Client: The target is a DUF86-containing protein from Desulfofervidus auxilii: MILKERIIKERVKELKEVIENLKEISQLSQDEFVSSYKHYWLAERGLQLAAEILFDIGNHILAGYYKISAKDYEDILDKLKEMKVISPNLRNRLLGLGGFRNILVHEYLIIDRNKIYDELKTGLIDFEDFIKETISWLKKVK

The starting binder is this nanobody: DVQLQESGGGLVQAGGSLRLSCAASGSISSISQLGWWRQAPGKEREFVARIWFDRVTVLADSVKGRFTISIDSAENTLALQMNRLKPEDTAVYYCFARRGREYWGQGTQVTVSS

Here is the predicted structure of the unmutated complex.
């Protein structure tokens, strides 16, 4: 399907919900977080889902609005910056997100729970900024 | 808070190699996002390399194939191996960590003479 504003808005809503849930988990102490699979498995899955939704939004924008077919995850980020959908600063903060998502999917046996906790404390703002900049872009293209 | 201290800078001839190290307060393996930036005189600080989760590396196009970023867990350091150095690589190199906020080292000078 070619770009519809409604699809992008639905994905943004889904991303917001995932981020809100991850924020609740981030309120736990580090000891509480690492001691229970109920917390770190949810965080790992939530971070994976957030990354996938971000790239899905990016692909919908590029394909539907600009007729661009990105080659890989990093190309999505590059093209979003080139088309001024996201700022250079945000693109820089997102560099490597595709590789990070691949770790969560393919290297789950060696995932360091302390690093996941650190990512909850550090990286959620990047997703929030992506939502903000996407909404701002949507207003401009109406 | 994270405290970072670089070492290993110096003067080297073009074509040579240099290895930078960055020591961190606390365990470096608990920090998910680490990297290197550099600043040449009169220029803005620029991205050089980043490593996520000890595995996902991103390198600036200008240093791909020449530089390698890695974590040495035994030494508790972040490393930047710089090979085939060019005069254009001359800069102050900064260790960088992101943990809630950004933390920077004091910088180490790398000078590549022709």
């Amino acid at each position: 399907m070619i770009l519809k504003e409604r699809i992008i808005k639905e994905r943004v809503k889904e991303l917001k919900e995932v981020i809100e849930n991850l924020k609740e988990i981030s309120q736990l102490s580090q000891d509480e977080f690492v001691s229970s699979y109920k917390h770190y498995w949810l965080a790992e899955r939530g971070l994976q889902l957030a990354a996938e939704i971000l790239f899905d939004i990016g692909n919908h924008i590029l394909a539907g609005y600009y007729k661009i077919s990105a080659k890989d995850y990093e190309d999505i980020l590059d093209k979003l910056k080139e088309m001024k959908v996201i700022s250079p600063n945000l693109r820089n903060r997102l560099l490597g997100l595709g590789g990070f998502r691949n770790i969560l999917v393919h290297e789950y046996l060696i995932i360091d729970r302390n690093k996941i906790y650190d990512e909850l404390k550090t990286g959620l703002i990047d997703f929030e900024d992506f939502i903000k900049e996407t909404i701002s872009w949507l207003k401009k293209v109406k | 808070d994270v405290q970072l201290q670089e070492s290993g800078g110096g003067l080297v001839q073009a074509g040579g190699s240099l290895r930078l190290s960055c020591a961190a307060s606390g365990s470096i393996s608990s920090i998910s996002q680490l990297g290197w930036w550099r600043q040449a005189p009169g220029k803005e600080r620029e991205f050089v390399a980043r490593i996520w989760f000890d595995r996902v590396t991103v390198l600036a196009d200008s240093v791909k194939g020449r530089f390698t970023i890695s974590i040495d867990s035994a030494e508790n350091t972040l490393a930047l191996q710089m090979n085939r150095l060019k005069p254009e690589d001359t800069a102050v190199y900064y260790c960088f960590a992101r943990r809630g906020r950004e933390y920077w080292g004091q910088g180490t000078q790398v000078t590549v003479s022709s």

Consultant: All the structures and binding effects we discuss are computed predictions, not measurements.

Client: Round one changes binder Val56 to Phe, numbering sequentially along each chain. This CDR2 valine rests against target Gly96, Gly99 and Ile103. What happens?

Consultant: The variant is a poorer predicted binder. Phenylalanine meets the same three residues. Glycines leave the target's backbone exposed, and a compact side chain probably fits that surface more comfortably.

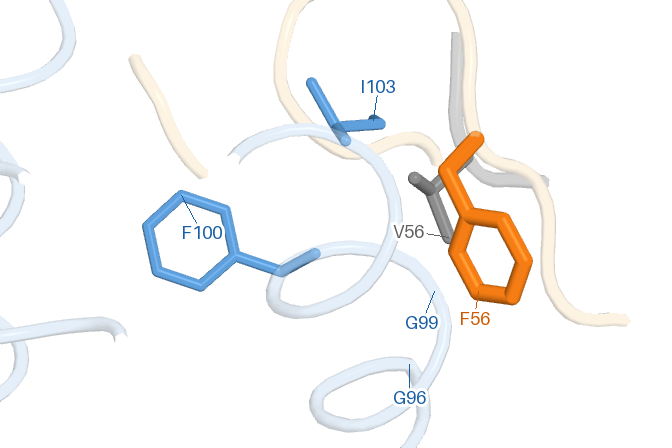
Binder Val56 to Phe, old side chain gray and new orange, with target Gly96, Gly99, Phe100 and Ile103 in blue. Each close-up shows one of several predicted models, with close polar atoms joined by dashes; only those that persist from model to model count as bonds in the text.

Client: Round two combines Arg50 to Phe, Phe53 to Met and Arg99 to Ser. Arg50 hydrogen-bonds to the target backbone at Asn92 and Leu95, Phe53 contacts target Phe100, Lys115, Ile116 and Glu119, and Arg99 forms a salt bridge with target Asp118.

Consultant: The modelled interaction gets stronger, making this the incumbent, the design that further mutations build on. Phe50 lies against target Leu95, Met53 keeps the old ring's partners except Glu119, and Ser99 hydrogen-bonds to Asp118. A nonpolar neighbour may suit Leu95, and flexible methionine may settle more easily, but no mutation can be credited alone.

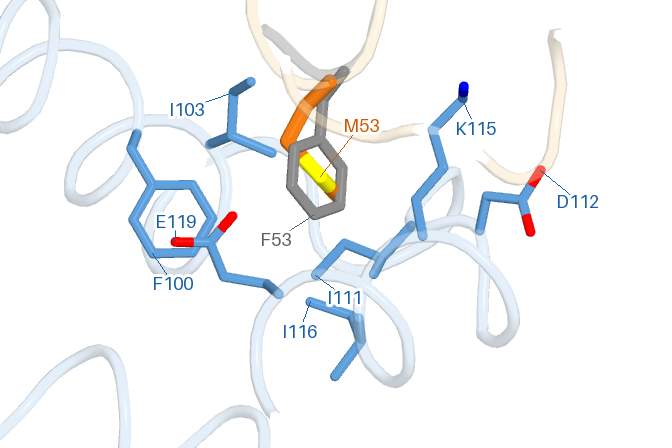
Binder Phe53 to Met, among target Phe100, Ile103, Lys115, Ile116 and Glu119.

Client: Round three tries Ser32 to Arg, Phe50 to Tyr and Gly100 to Phe. Ser32, in CDR1, hydrogen-bonds to target Asp118 and Glu119, Phe50 touches target Leu95, and the backbone of Gly100, in CDR3, bonds to target Thr122.

Consultant: This is far inferior by the score. Arg32 makes salt bridges with target Glu119 and Asp126, Tyr50 stays on Leu95, and Phe100 leans on target Lys121 and Thr122. However, the backbone bonds to Asp118 and Thr122 disappear, and binder Gln33 and Trp52 stop bonding to Glu119. New charge pairs apparently cannot replace that network.

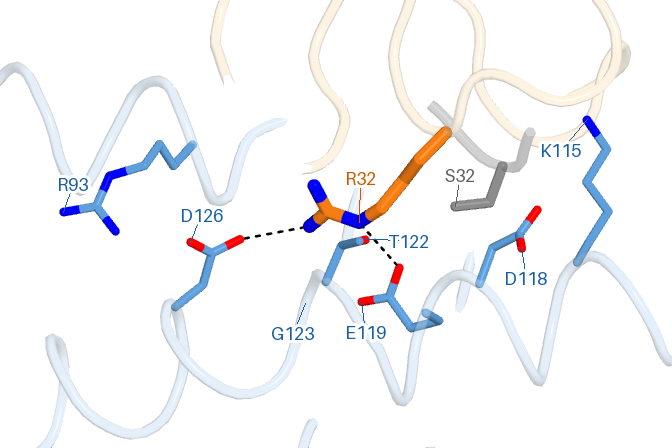
Binder Ser32 to Arg, near target Asp118, Glu119 and Asp126.

Client: What about round four, Trp52 to Lys, Val56 to Asn and Val58 to Thr? Trp52 covers target Leu95, Gly96, Leu97 and Phe100 and bonds to Glu119. Val56 sits on its glycine patch, while Val58 grazes target Leu95 and Gly96.

Consultant: The combination is predicted to be very harmful. No reliable arrangement of the complex emerges, so the new contacts are unknown. Making three nonpolar CDR2 side chains polar may remove too much packing.

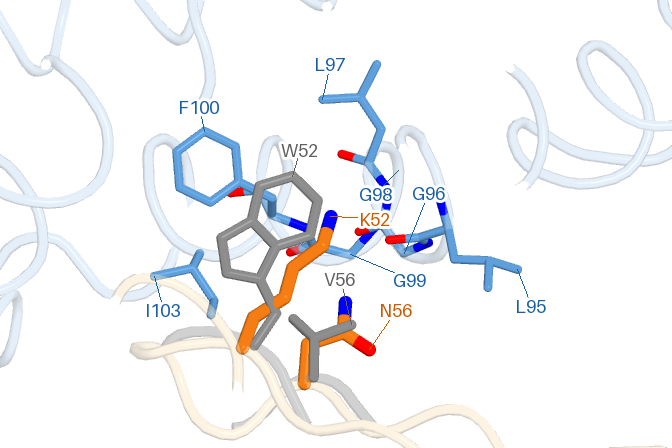
Binder Trp52 to Lys and Val56 to Asn, overlaid on the earlier design's pose beside target Leu95, Gly96, Phe100 and Ile103.

Client: Round five brings Ser29 to Arg, Ile31 to His and Val56 to Ala. The first two bond through their backbones to target Lys115, and Val56 still meets target Gly96, Gly99 and Ile103.

Consultant: The result is a much poorer predicted binder. Arg29 keeps its bond, but His31 only brushes Lys115, Ala56 loses Gly96, and binder Ser32 loses its backbone bond to target Asp118. A disturbed CDR1 and thinner packing could both contribute.

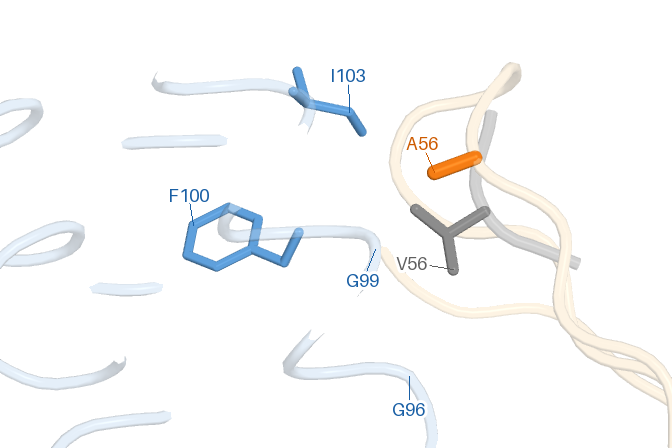
Binder Val56 to Ala, facing target Gly96, Gly99, Phe100 and Ile103.

Client: Round six has Ile28 to Phe, Ser32 to Asp and Gly100 to Glu. The old backbones bond to target Lys115, Asp118 and Thr122, respectively.

Consultant: The modelled interaction gets much weaker. Phe28 finds no lasting partner, and Glu100 hardly reaches Thr122. Asp32 pairs with Lys115 but sits near the negative Asp118, so repulsion may compound the lost hydrogen bonds.

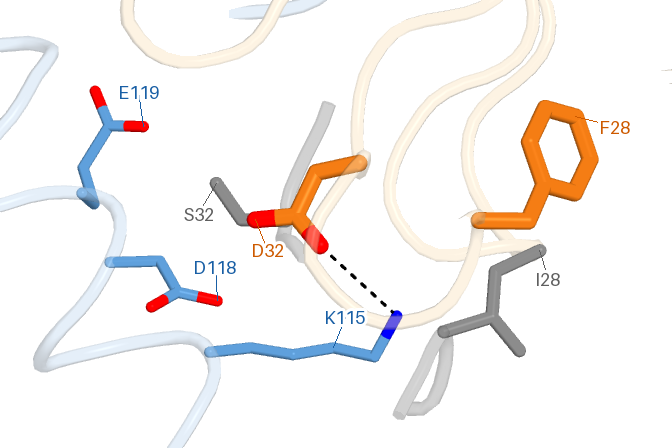
Binder Ser32 to Asp and Ile28 to Phe, with target Lys115, Asp118 and Glu119.

Client: Round seven is Phe50 to Leu alone, where the ring lies against target Leu95.

Consultant: That gives a better predicted binder and a new incumbent. Leu50 touches the same residue, so the contacts do not explain the gain. Perhaps the smaller nonpolar side chain fits more neatly.

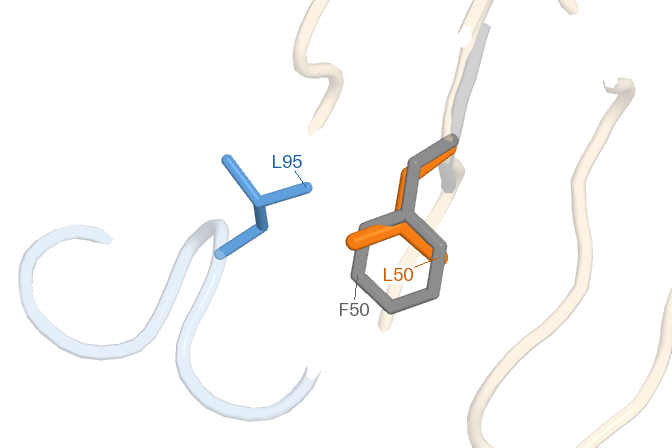
Binder Phe50 to Leu, beside target Leu95.

Client: Round eight takes Ser29 to Gly, Arg55 to Trp and Arg98 to Thr. Ser29 bonds to target Lys115. Arg55 pairs with target Glu107 and lies along Ile103 and Ile110, while Arg98 pairs with target Asp126 and lies along Arg93 and Thr122.

Consultant: By the score it is far inferior, and the binder cannot be placed with confidence. Neither replacement for arginine can form a salt bridge, which is a plausible cause, though glycine might also loosen CDR1.

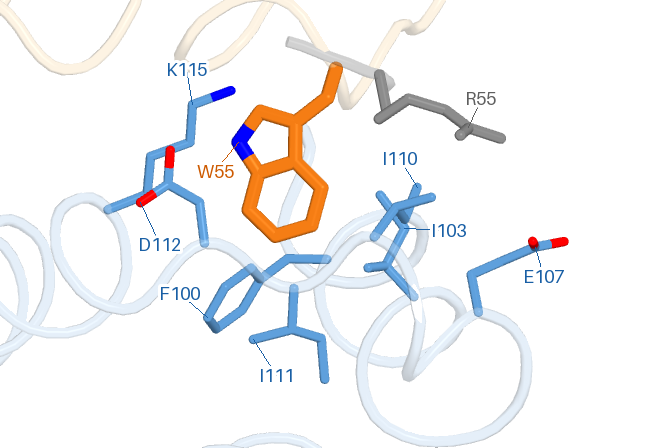
Binder Arg55 to Trp, with target Ile103, Glu107 and Ile110.

Client: In round nine we have Ser30 to Glu, Ile31 to Thr and Ser99 to Gly. Ser30 skims target Asn114, Lys115 and Asp118, Ile31 bonds to Lys115, and Ser99 to Asp118.

Consultant: Together they are predicted to be very harmful. Thr31 retains the backbone bond, but Gly99 lacks the hydroxyl for bonding to Asp118, and Glu30 scarcely touches that aspartate. The missing bond and extra negative charge may both matter.

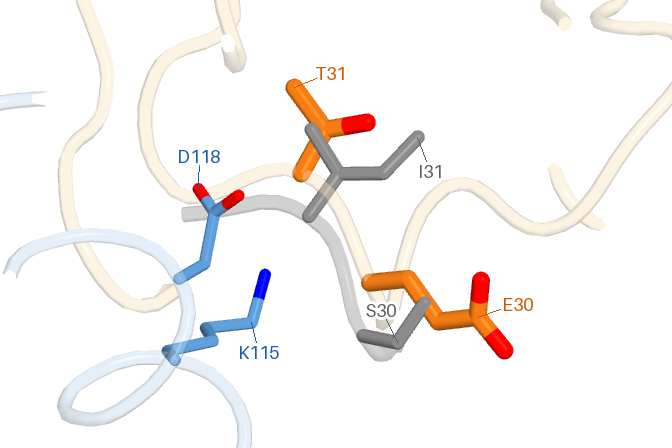
Binder Ile31 to Thr and Ser30 to Glu, near target Lys115 and Asp118.

Client: Round ten changes Ser30 to Met, Asp54 to Tyr and Arg55 to Lys. Ser30 makes only glancing contacts, whereas Asp54 and Arg55 form salt bridges with target Lys115 and Glu107, respectively.

Consultant: The modelled interaction weakens. Met30 reaches target Asn114 and Lys55 preserves its bridge, but Tyr54 rests on Lys115 without a complementary charge. Binder Ile31 also loses its bond to that lysine, so a looser hold there may be responsible.

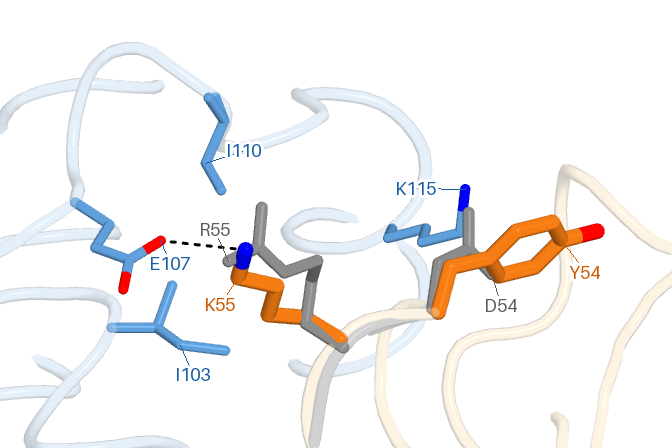
Binder Arg55 to Lys and Asp54 to Tyr, with target Ile103, Glu107, Ile110 and Lys115.

Client: How does round eleven fare, with just Ser99 to Asp? The serine hydrogen-bonds to target Asp118.

Consultant: It yields a much poorer predicted binder. The hydrogen bond gives way to two neighbouring negative charges. With nothing else mutated, repulsion is a likely explanation.

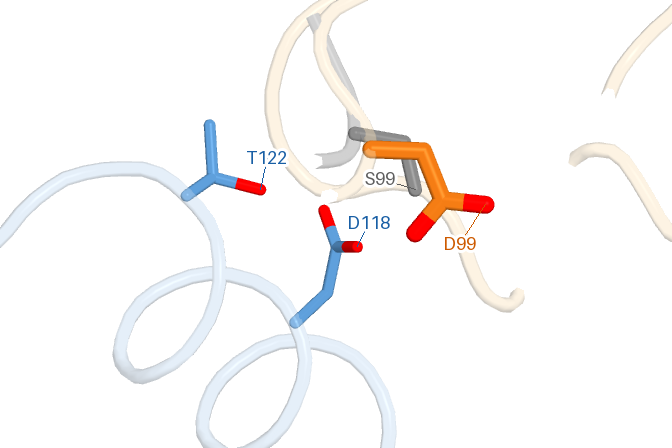
Binder Ser99 to Asp, beside target Asp118 and Thr122.

Client: Round twelve groups Ile31 to Leu, Leu50 to Phe and Gly100 to Tyr. Their current target partners are Lys115, Leu95 and Thr122, respectively.

Consultant: This set is far inferior by the score. All three contacts survive, and Tyr100 adds one with target Lys121, so the contacts offer no clear explanation. Undoing round seven probably accounts for some of the loss.

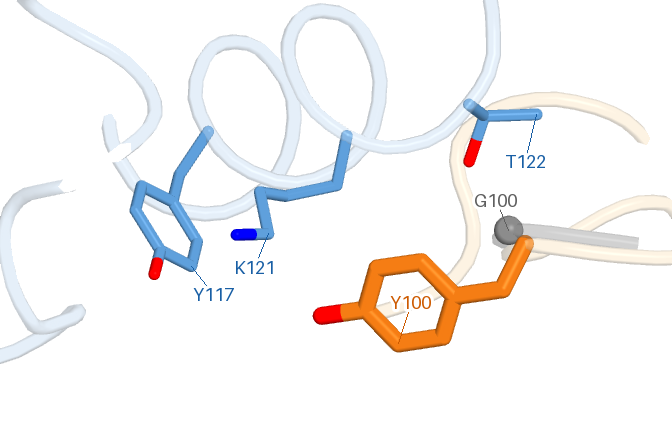
Binder Gly100 to Tyr, with target Tyr117, Lys121 and Thr122.

Client: Round thirteen is Ser30 to Thr, at the fringe of target Asn114, Lys115 and Asp118.

Consultant: It is predicted to be harmless but brings no clear gain, so the incumbent stays. Threonine brushes the same residues, and its extra methyl group seems to have little to do.

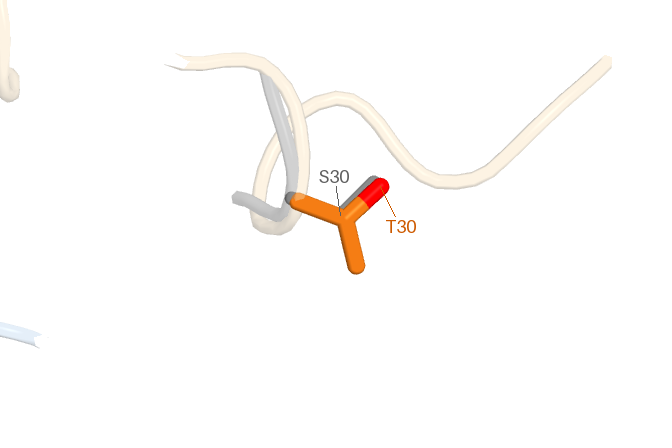
Binder Ser30 to Thr, with no target residue close enough to draw.

Client: Round fourteen joins Ser30 to Thr with Trp52 to Arg and Asp54 to Glu. Ser30 remains peripheral, Trp52 spans target Leu95 to Leu97, Phe100 and Glu119, and Asp54 pairs with target Lys115 while lying near target Asp112.

Consultant: The variant is superior by the score and becomes the incumbent. Arg52 still contacts Gly96 and Phe100, bonds to the Leu95 backbone and forms a salt bridge with Glu119. Glu54 holds Lys115 without the close approach to negative Asp112. Since Thr30 stays peripheral and changes little alone, better charge matching at 52, 54 or both is the likely benefit.

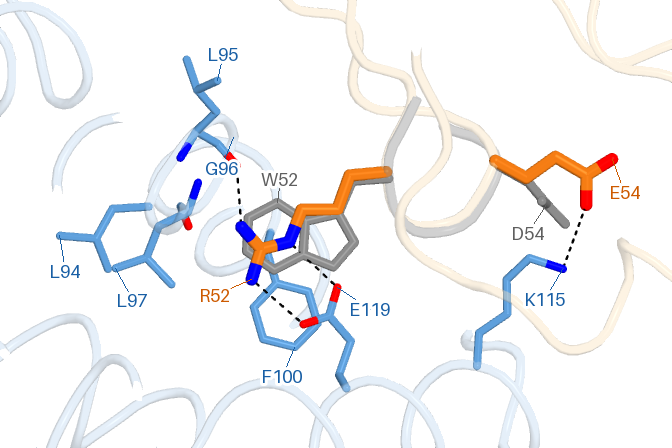
Binder Trp52 to Arg and Asp54 to Glu, with target Leu95, Gly96, Phe100, Lys115 and Glu119.

Client: Round fifteen tries Thr30 to Asn, Ser32 to His and Val58 to Tyr. Thr30 and Val58 touch the target only lightly, and Ser32 bonds to target Asp118 and Glu119.

Consultant: Here the modelled interaction becomes much weaker. Asn30 remains marginal, and Tyr58 settles against target Glu74 and Leu95. His32 keeps the bond to Glu119 but not to Asp118, while binder Gln33 loses its Glu119 bond and binder Arg52 leaves target Phe100. The added bulk may displace neighbouring contacts.

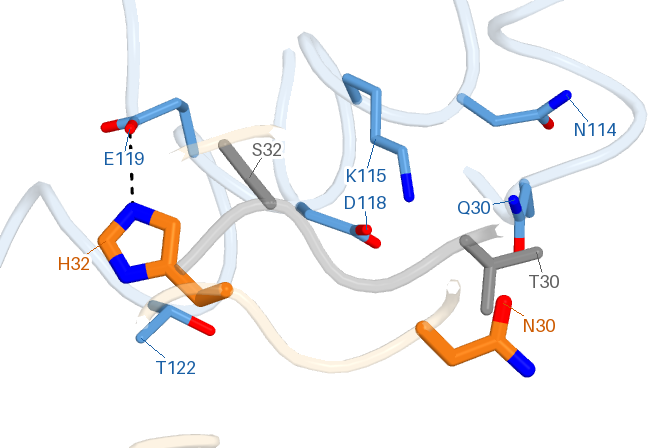
Binder Ser32 to His and Thr30 to Asn, near target Lys115, Asp118, Glu119 and Thr122.

Client: Round sixteen changes Met53 to Trp. The methionine nestles among target Phe100, Ile103, Lys115 and Ile116.

Consultant: That mutation is predicted to be very harmful. Trp53 keeps those partners and bonds to target Glu119, but again binder Gln33 loses Glu119 and binder Arg52 loses Phe100. Despite some gains elsewhere, the large ring may crowd its neighbours.

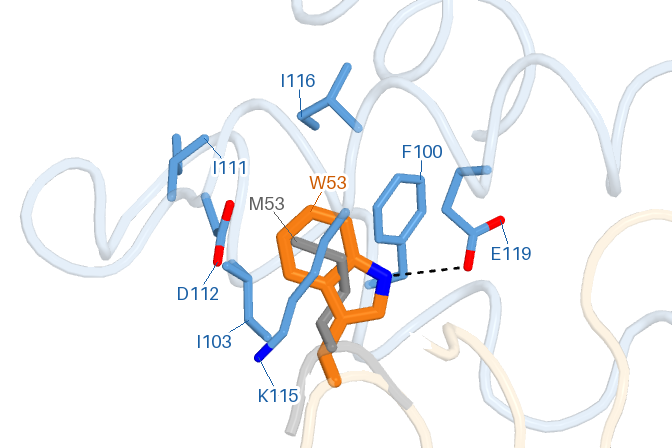
Binder Met53 to Trp, among target Phe100, Ile103, Lys115, Ile116 and Glu119.

Client: Which design comes out best overall?

Consultant: The round fourteen design, carrying Ser30 to Thr, Arg50 to Leu, Trp52 to Arg, Phe53 to Met, Asp54 to Glu and Arg99 to Ser. It is a far better predicted binder than the start, with a confidently modelled interface: DVQLQESGGGLVQAGGSLRLSCAASGSISTISQLGWWRQAPGKEREFVALIRMERVTVLADSVKGRFTISIDSAENTLALQMNRLKPEDTAVYYCFARSGREYWGQGTQVTVSS

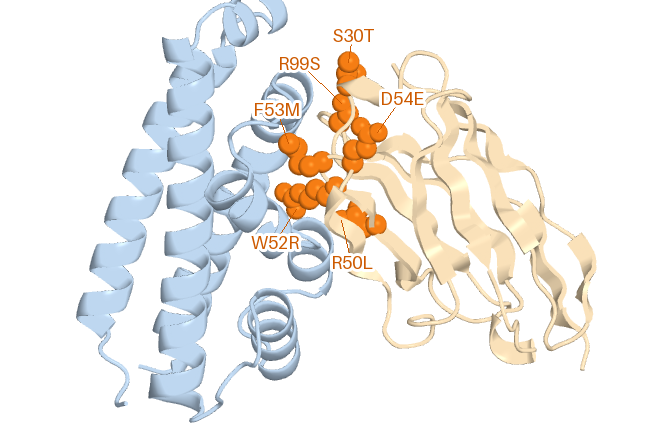
The whole final complex, target pale blue and binder pale orange, with side chains that differ from the start as orange spheres.

Client: So what does this target want from a binder?

Consultant: The predictions favor moderately sized nonpolar side chains in CDR2: Leu50 against target Leu95, Met53 among target Phe100, Ile103 and Ile116, and Val56 over target Gly99. Around these they favor complementary charges, with binder Arg52, Glu54, Arg55 and Arg98 meeting target Glu119, Lys115, Glu107 and Asp126, respectively. Binder Ser32, Gln33, Ser99 and Gly100 supply hydrogen bonds to the target helix bearing Asp118, Glu119 and Thr122.

They argue against tryptophan at binder position 53, phenylalanine at 56 and an acid at 99. Enlarging 32 or 100, or removing the positive charges at 55 and 98, also looks unfavorable, though that evidence comes only from combined mutations.